Mutating an antibody Fv against a putative nucleotide hydrolase

The starting design is a 238-residue antibody Fv that sits against a largely helical face of its target, putative 2'-deoxynucleoside 5'-phosphate N-hydrolase 1. All structures and binding outcomes here are computer predictions, not measurements.

Target sequence: MNFYFAGAIRGGRDDAEIYRNIIEFLQSRGTVLTEHVGDETLLQEEQSLSEKEIYARDMRWLEEADLLIAEVSTPSLGVGYELAVAEKLNIPCLCLFRNNKNNSLSAMIAGNSFFKVIVYTSLKEVEKYISHSLQKFFDSKSQINPFS

Starting design: VH: QVQLVESGGGVVRPGRSLRLSCAASGFTISSRSMNWVRQAPGKGLEWVAYIKRGNGIKYYRDSVKGRFTISRDDSKNTLYLQMNSLRTEDTAVYYCARPLIPMKKSRQNENDPEVWGLGTTVTVSS VL: DIVMTQSPLSLSVTPGEPASISCRSSQSLLGFGPSNVPDWYLQKPGHSPQLLIYLDTQRASGVPDRFSGSGSGTEYTLKISRVEAEDVGVYYCMQKNIGRLTFGQGTKLEIK

Structure prediction before any mutation:
């Protein structure tokens, strides 16, 4: 199982911890192609790559992804683009949103029925949902969208 | 030991069909995206078809669309290229290939190597 | 589609001397935007192609460090710092655009 995790790289320290925890959970269930998103050291090593090299690599990762998990609480043009590419590749997308007083989810994500949006308040809710979805995916021998 | 072995090539007249096989060992064929690439005698490499891991989305070069079909069968761990309405310009050695996945791990970077078969020859002549 | 143009198409090199192969890509109006970032392949006589360099600068496992890639924009270069007899064959640049691959015409490298 190859996961593509998408998150706002410049979303601040709190986001980085949330991303790391989600990625660690996904790593217990498969390979996370984008593990660097939750790791400041790996993000710093990425700064040696050109923008074209980053784009080319990430597109090749999407080509090899089975599922995309996006944390969409902090707006990111990159996450939006990655979601659009995943949809064209028919990769099931789970969008994780922390509803708080100061944010709202873009209509471009919330209004697209291809994306499964989950509003959550705790990491345990996310882990439970993903665990259940992955069980359906394995039981179906990967023939269904596990988030639908 | 990851290995790809093509078969099913031969000599056929224009308008006929062939099915190429690419037997995989050391990995499950549907667990990786796969390509067919061909090389006409004395010519360069030319991409033919792609199939995505898992969901099986397919792409073709324009000159083979509607005539060629890429597919796979997990029970036989084999990739296929069904070639219909063959033309003389389809004459080539056909390779199957498994692309490398760039790895972005800690300082211990490990890449699954890109793997190519040895090729199978298709000759279309009248 | 993307067109990949290699230069030179043929190269004759004295062992121990450097070699350089360039690759230029065109813009595609179909699908997702191309990066122009190439991979480089060597096909030795009688063999299947082998990956040398991916994503312009990354050497594949087992590839000697005398091979290096560089470039920017639409023009990229494979350099061999000191050519050896085992380097004989045809070199291809290649670009991926979401499932689609495009190869250059190839550059044949021979020993003088």
């Amino acid at each position: 199982m190859n996961f593509y995790f998408a998150g706002a790289i410049r979303g601040g320290r709190d986001d980085a911890e949330i991303y790391r925890n989600i990625i660690e959970f996904l790593q217990s269930r498969g390979t996370v192609l984008t593990e660097h998103v939750g790791d400041e050291t790996l993000l710093q090593e990425e700064q040696s790559l050109s923008e074209k090299e980053i784009y080319a690599r990430d597109m090749r990762w999407l080509e090899e992804a089975d599922l995309l998990i996006a944390e969409v609480s902090t707006p990111s043009l990159g996450v939006g683009y990655e979601l659009a590419v995943a949809e064209k590749l028919n990769i099931p997308c789970l969008c994780l949103f922390r509803n708080n007083k100061n944010n709202s989810l873009s209509a471009m994500i919330a209004g697209n029925s291809f994306f499964k949006v989950i509003v959550y308040t705790s990491l345990k809710e996310v882990e439970k949902y993903i665990s259940h979805s992955l069980q359906k995916f394995f039981d179906s021998k990967s023939q269904i969208n596990p988030f639908s | 030991q990851v290995q790809l072995v093509e078969s099913g090539g031969g000599v056929v007249r224009p308008g006929r069909s062939l099915r190429l096989s690419c037997a995989a060992s050391g990995f499950t064929i549907s667990s990786r995206s796969m390509n067919w690439v061909r090389q006409a005698p004395g010519k360069g490499l030319e991409w033919v078809a792609y199939i995505k891991r898992g969901n099986g989305i397919k792409y073709y070069r324009d000159s083979v669309k509607g005539r060629f079909t890429i597919s796979r069968d997990d029970s036989k761990n084999t990739l296929y290229l069904q070639m219909n309405s063959l033309r003389t310009e389809d004459t080539a050695v056909y390779y199957c290939a498994r692309p490398l996945i760039p790895m972005k791990k800690s300082r211990q970077n490990e890449n699954d190597p890109e793997v190519w078969g040895l090729g199978t020859t298709v000759t279309v002549s009248s | 589609d993307i067109v990949m143009t290699q230069s030179p198409l043929s190269l004759s090199v004295t062992p121990g001397e450097p070699a350089s192969i360039s690759c230029r890509s065109s813009q595609s109006l179909l699908g997702f935007g191309p990066s122009n970032v190439p991979d480089w392949y060597l096909q030795k006589p009688g063999h299947s192609p082998q990956l040398l360099i991916y994503l312009d600068t990354q050497r594949a496992s087992g590839v000697p460090d005398r091979f290096s890639g560089s470039g920017s924009g639409t023009e990229y270069t494979l350099k061999i710092s000191r050519v050896e007899a085992e380097d004989v064959g045809v070199y291809y640049c290649m670009q991926k655009n979401i499932g689609r691959l495009t190869f250059g015409q190839g550059t044949k490298l021979e020993i003088k």

Numbering runs sequentially along each chain. Binder residues carry the prefix VH or VL, and unprefixed residues belong to the target. VL lies along the target helix that bears Lys52, Ala56 and Arg60, and reaches across to Val85 and Leu89. VH meets the acidic end of that helix and the following loop, at Glu63, Glu64 and Asp66. Each step mutates the running best, initially the starting design.

Step 1 makes VL Leu55→Arg in CDR-L2. Versus the running best, it is predicted to bind worse. The leucine rests against Ala56, Arg57 and Arg60, whereas the arginine lies against Tyr55 and Ala56 in a shifted pose. A positive side chain probably makes a poor neighbour for the target's arginines. Leucine stays.

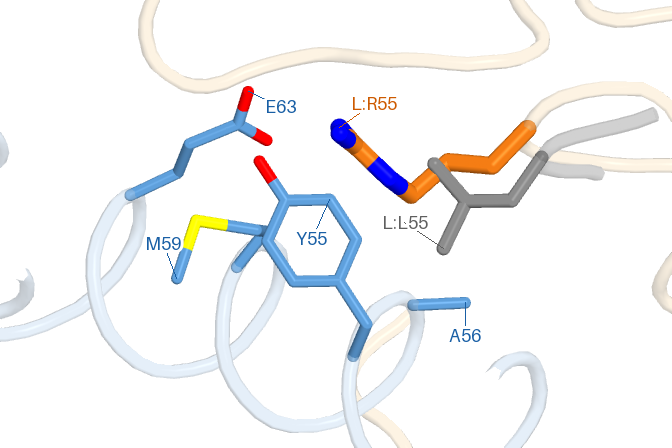
VL Leu55→Arg near target Tyr55, Ala56, Met59 and Glu63, with the old binder laid onto the new pose, the old side chain gray, the new one orange and target residues blue. Only one of the repeated predictions is pictured each time, with dashes for its possible hydrogen bonds; some don't hold up in repeat predictions, and the text doesn't count them.

Step 2 makes VH Lys104→Pro in CDR-H3, and the complex is expected to form far more readily. The lysine touches His36 and Trp61 but holds its positive charge close to Arg57. Proline settles instead against Thr31, Leu33 and Glu35. Its neighbours also engage: VH Lys105 forms a salt bridge with Glu45, the VH Ser106 backbone hydrogen-bonds to Glu35, and VH Arg107 bonds to the backbone of Gly30. Proline plausibly both removes a repulsion and restricts the loop to a useful shape. This variant becomes the running best.

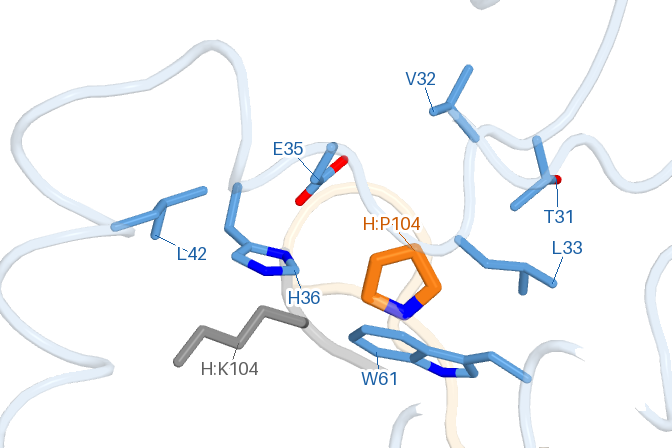
VH Lys104→Pro among target Thr31, Leu33, Glu35, His36 and Trp61.

In step 3, the VL Ser35→Asn substitution in CDR-L1 is roughly neutral for predicted affinity. Serine only grazes Lys52, and the longer asparagine makes fuller contact. Touching a flexible lysine without pairing its charge appears to be worth little, and serine is retained.

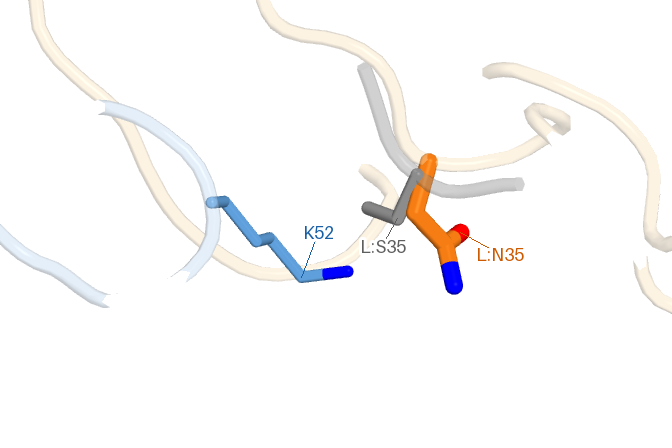
VL Ser35→Asn beside target Lys52.

The step 4 variant, VL Leu55→Glu, is modelled to bind less tightly than the running best. Glutamate keeps the contacts with Ala56, Arg57 and Arg60 and adds a salt bridge to Arg60. Elsewhere, however, VL Lys96 loses contact with Arg60 and VH Arg107 loses its bond to Gly30. Since both charges fare worse than leucine, the cost of stripping water from a charged group here may outweigh any pairing. The mutation is dropped.

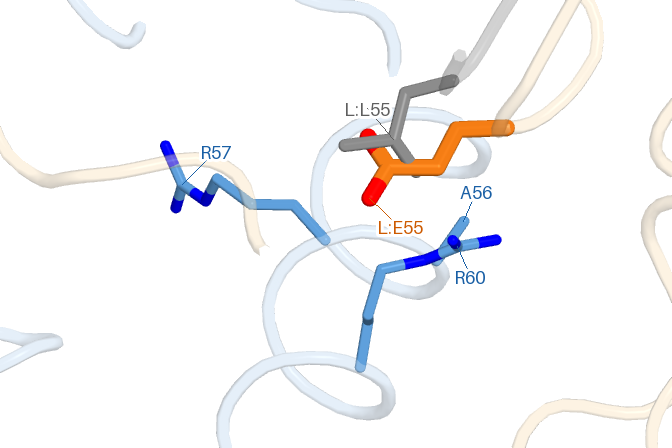
VL Leu55→Glu with target Ala56, Arg57 and Arg60.

Once step 5 introduces VL Val37→Trp in CDR-L1, the computed interaction weakens greatly. Valine touches Lys52, while tryptophan also spreads over Tyr55 and Ala56. Across the interface, VH Lys52 loses contact with Leu89 and Ile91, and VH Asn55 no longer bonds to the Leu89 backbone. The bulky ring seems to gain local contact at the expense of how VH is seated. Valine stays.

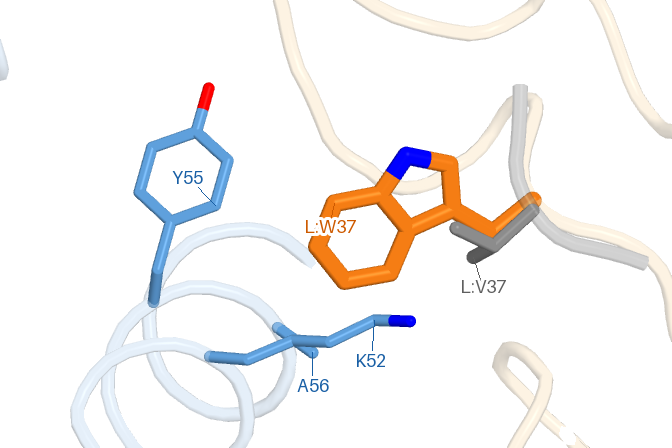
VL Val37→Trp near target Lys52, Tyr55 and Ala56, with the old binder laid onto the new pose.

Step 6 combines VH Lys52→Tyr in CDR-H2 with VL Lys96→Arg in CDR-L3. The prediction is that the pair weakens binding. Tyrosine preserves the hydrogen bond to the Glu63 backbone but gives up the bond to the Ala65 backbone and the contact with Leu89. The new arginine keeps the salt bridge with Glu63, yet brings its charge near Arg60. Either change could be responsible, and neither is kept.

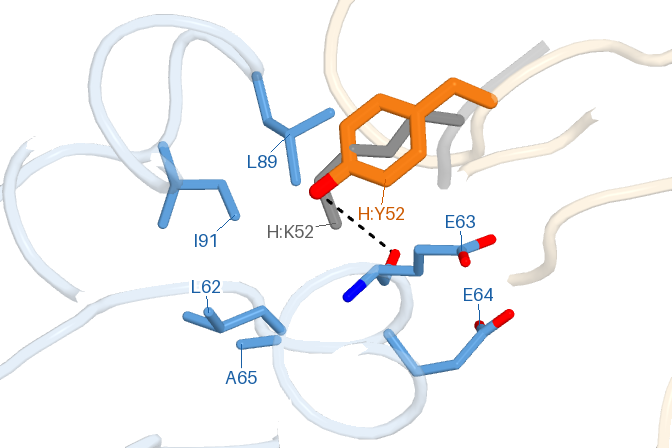
VH Lys52→Tyr with target Glu63, Ala65, Leu89 and Ile91.

Step 7 pairs VH Lys105→His in CDR-H3 with VL Leu55→Glu. Against the running best, this design is predicted to bind far worse. Histidine retains the backbone bond to Glu35 and the contact with Leu42, but this shorter, mostly neutral side chain makes no salt bridge with Glu45. The glutamate again pairs with Arg60. Because the glutamate alone costs less in step 4, the histidine probably adds a penalty of its own. Both are discarded.

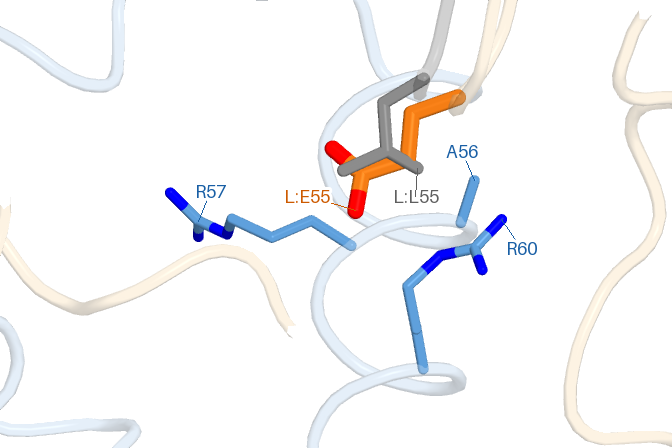
VL Leu55→Glu beside target Ala56, Arg57 and Arg60.

With VL Ile98→Asn in CDR-L3, the step 8 complex is expected to form less readily. The backbone bond to Glu63 survives, but the isoleucine's packing against Met59 and Leu89 disappears, and VH Lys52 and VH Asn55 also lose their hold on Leu89. A polar amide is presumably a poor match for this hydrophobic patch. Isoleucine remains.

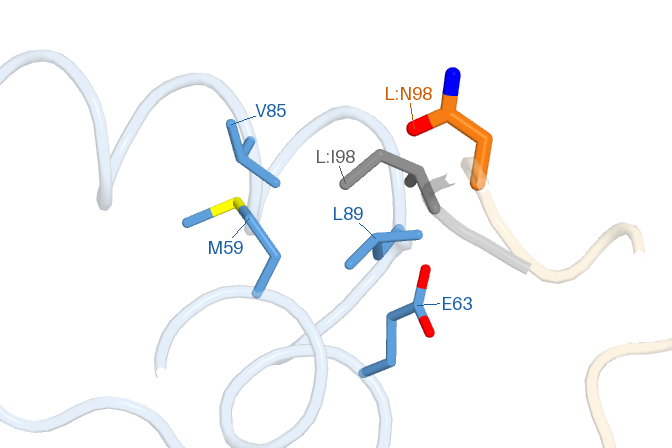
VL Ile98→Asn among target Met59, Glu63, Val85 and Leu89.

In step 9, VH Asn55→Asp in CDR-H2 and VL Gly99→Lys in CDR-L3 together reduce predicted affinity. Asparagine hydrogen-bonds to the backbone of Leu89 and Asn90. Aspartate, whose charged side chain cannot donate such bonds, merely brushes Ser142 and Gln143. The lysine loses glycine's backbone bond to Glu63 and finds no lasting partner. The pose moves, and VH Ser33 and VH Lys52 lose hydrogen bonds as well. The effects of the two mutations cannot be separated, and the running best stands.

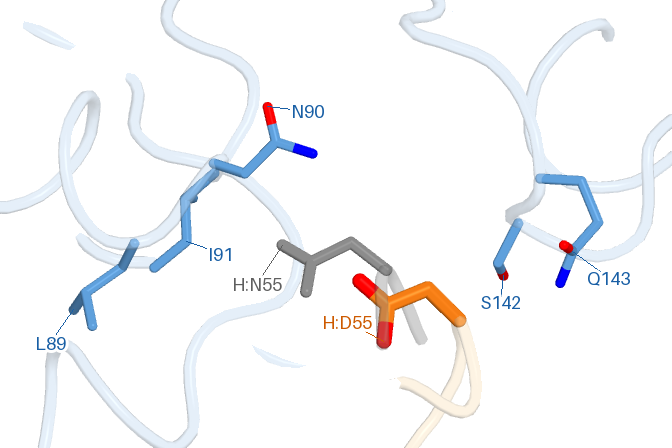
VH Asn55→Asp with target Leu89, Asn90, Ser142 and Gln143.

The step 10 variant, VL Pro34→Ser in CDR-L1, is modelled to bind more tightly than the running best. Proline has no consistent contact and serine only skims Tyr55, so the local contacts do not explain the gain. Farther away, VH Tyr50 gains a hydrogen bond to Glu63 and VL Ile98 trades its backbone bond to Glu63 for packing, while some other contacts lapse. A more flexible loop may let the Fv settle differently. Serine is carried forward.

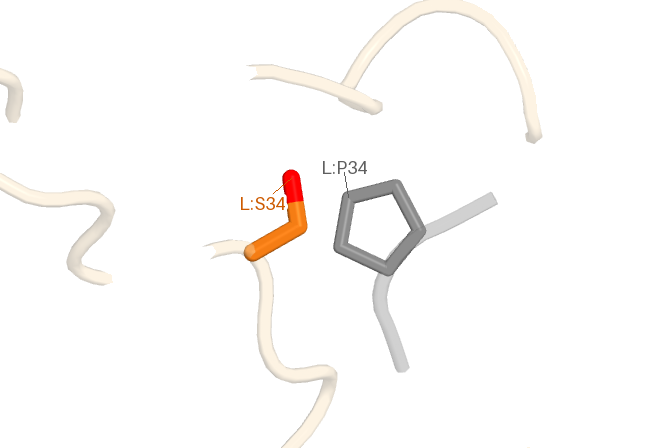
VL Pro34→Ser, with the old binder laid onto the new pose and no target residue close enough to draw.

Once step 11 introduces VH Lys52→Arg and, in CDR-L1, VL Asn36→Glu, the computed interaction strengthens. Arginine maintains the bonds to the Glu63 and Ala65 backbone and the contact with Ile91, though not with Leu89. Where asparagine hardly reaches the target's Lys52, glutamate forms a salt bridge with it. That pairing is a plausible source of the gain, but neither mutation is tested alone. Both enter the running best.

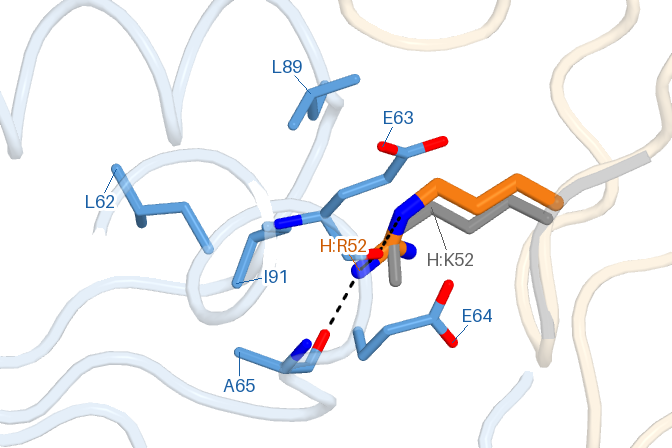
VH Lys52→Arg with target Glu63, Ala65, Leu89 and Ile91.

Step 12 makes VL Phe32→Met in CDR-L1, and the prediction is that binding stays about the same. Phenylalanine lies against Val85, Lys88 and Leu89, and methionine still covers Val85 and Lys88. This suggests that a hydrophobic side chain serves here with or without a ring. Phenylalanine is retained.

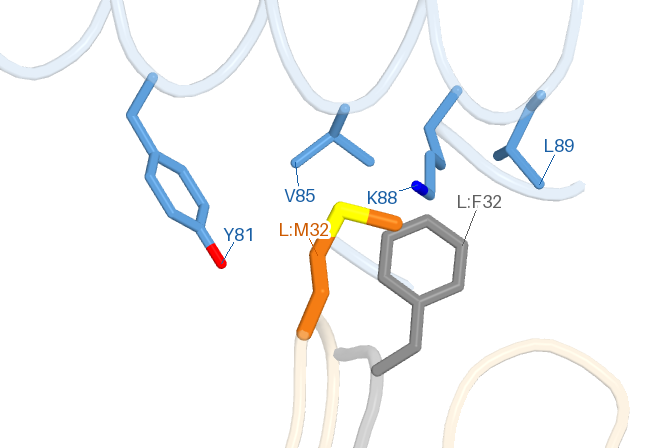
VL Phe32→Met near target Tyr81, Val85, Lys88 and Leu89.

Step 13 makes VH Ser33→Tyr in CDR-H1, which is predicted to bind worse than the running best. Serine hydrogen-bonds to Glu64, while tyrosine makes only glancing contact, probably because its hydroxyl sits too far out. VH Arg53 gains a salt bridge to Glu64, but VL Gly99 loses its bond to Glu63 and VL Phe32 parts from Leu89. Serine stays.

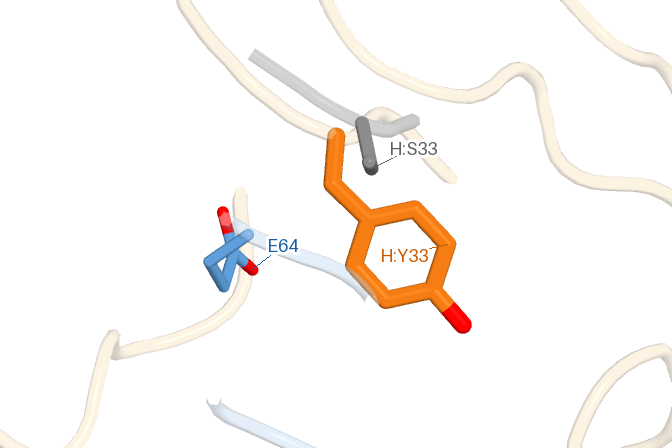
VH Ser33→Tyr beside target Glu64.

When the binder takes on VH Ile101→His in CDR-H3 and VL Gly99→Arg in step 14, the complex is expected to form far less readily. Histidine keeps isoleucine's contact with Glu64 and adds Leu33 and Trp61. Arginine forfeits the backbone bond to Glu63 and places positive charge near Lys88. The parallel with step 9 suggests that long basic side chains are poor replacements for VL Gly99, although each case includes a second mutation. Neither change is kept.

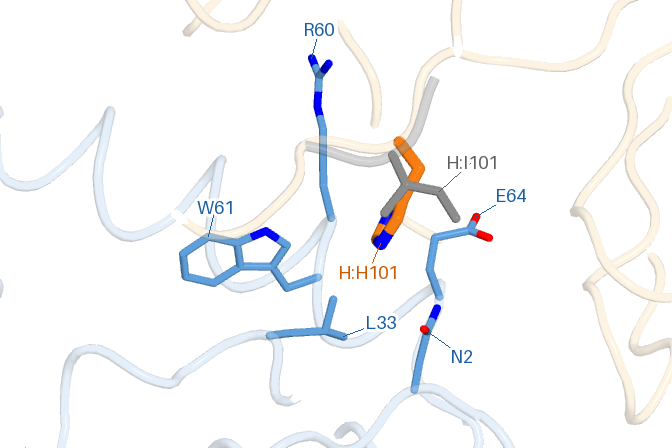
VH Ile101→His among target Leu33, Arg60, Trp61 and Glu64.

In step 15, the VL Val37→Leu substitution is about neutral for predicted affinity. Both side chains rest against Lys52, Glu53 and Ala56. The site apparently accepts a slightly larger aliphatic group, though not the bulk of tryptophan. Valine remains.

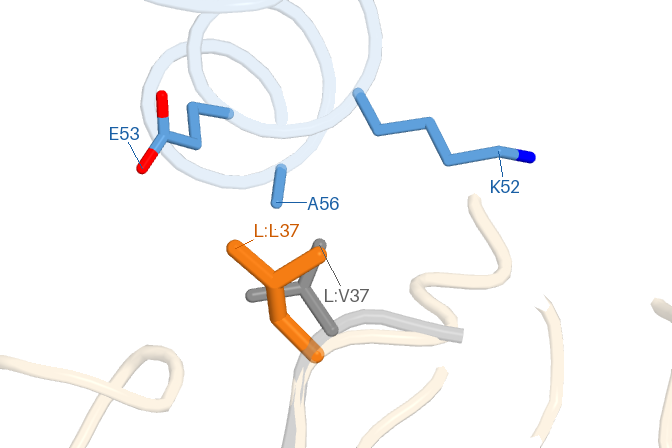
VL Val37→Leu with target Lys52, Glu53 and Ala56.

The best design overall is that of step 11, carrying VH Lys52→Arg, VH Lys104→Pro, VL Pro34→Ser and VL Asn36→Glu. It is predicted to bind far better than the start, and its interface is modelled with confidence.

Final design: VH: QVQLVESGGGVVRPGRSLRLSCAASGFTISSRSMNWVRQAPGKGLEWVAYIRRGNGIKYYRDSVKGRFTISRDDSKNTLYLQMNSLRTEDTAVYYCARPLIPMPKSRQNENDPEVWGLGTTVTVSS VL: DIVMTQSPLSLSVTPGEPASISCRSSQSLLGFGSSEVPDWYLQKPGHSPQLLIYLDTQRASGVPDRFSGSGSGTEYTLKISRVEAEDVGVYYCMQKNIGRLTFGQGTKLEIK

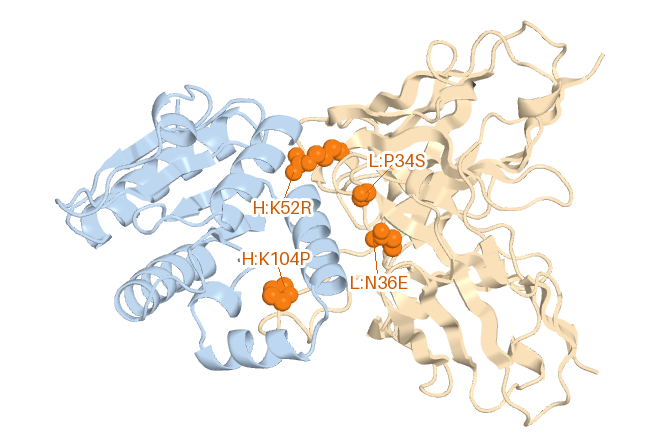
The final complex, with the target pale blue, the binder pale orange and the side chains that differ from the start as orange spheres.

The predictions favor a binder that surrounds Glu63, Glu64 and Asp66 with hydrogen-bond donors and positive charge: a small hydroxyl at VH Ser33, and basic side chains at VH Arg52, VH Arg53 and VL Lys96. Nearby, the amide of VH Asn55 and the backbone of VL Gly99 appear worth preserving. In CDR-H3, they favor VH Pro104 against Thr31, Leu33 and Glu35, followed by VH Lys105 reaching Glu45. Acidic VL Glu36 and VL Asp39 complement the target's Lys52 and Arg60.

They also favor hydrophobic side chains at VL Leu55 and VL Val37 along the helix, and at VL Ile98 and VL Phe32 over Met59, Val85 and Leu89. They disfavor either charge in place of VL Leu55, a polar replacement for VL Ile98, large rings in place of VL Val37 or VH Ser33, and probably positive charge close to Arg57, Arg60 or Lys88. An added local contact is best judged alongside what the rest of the interface gives up.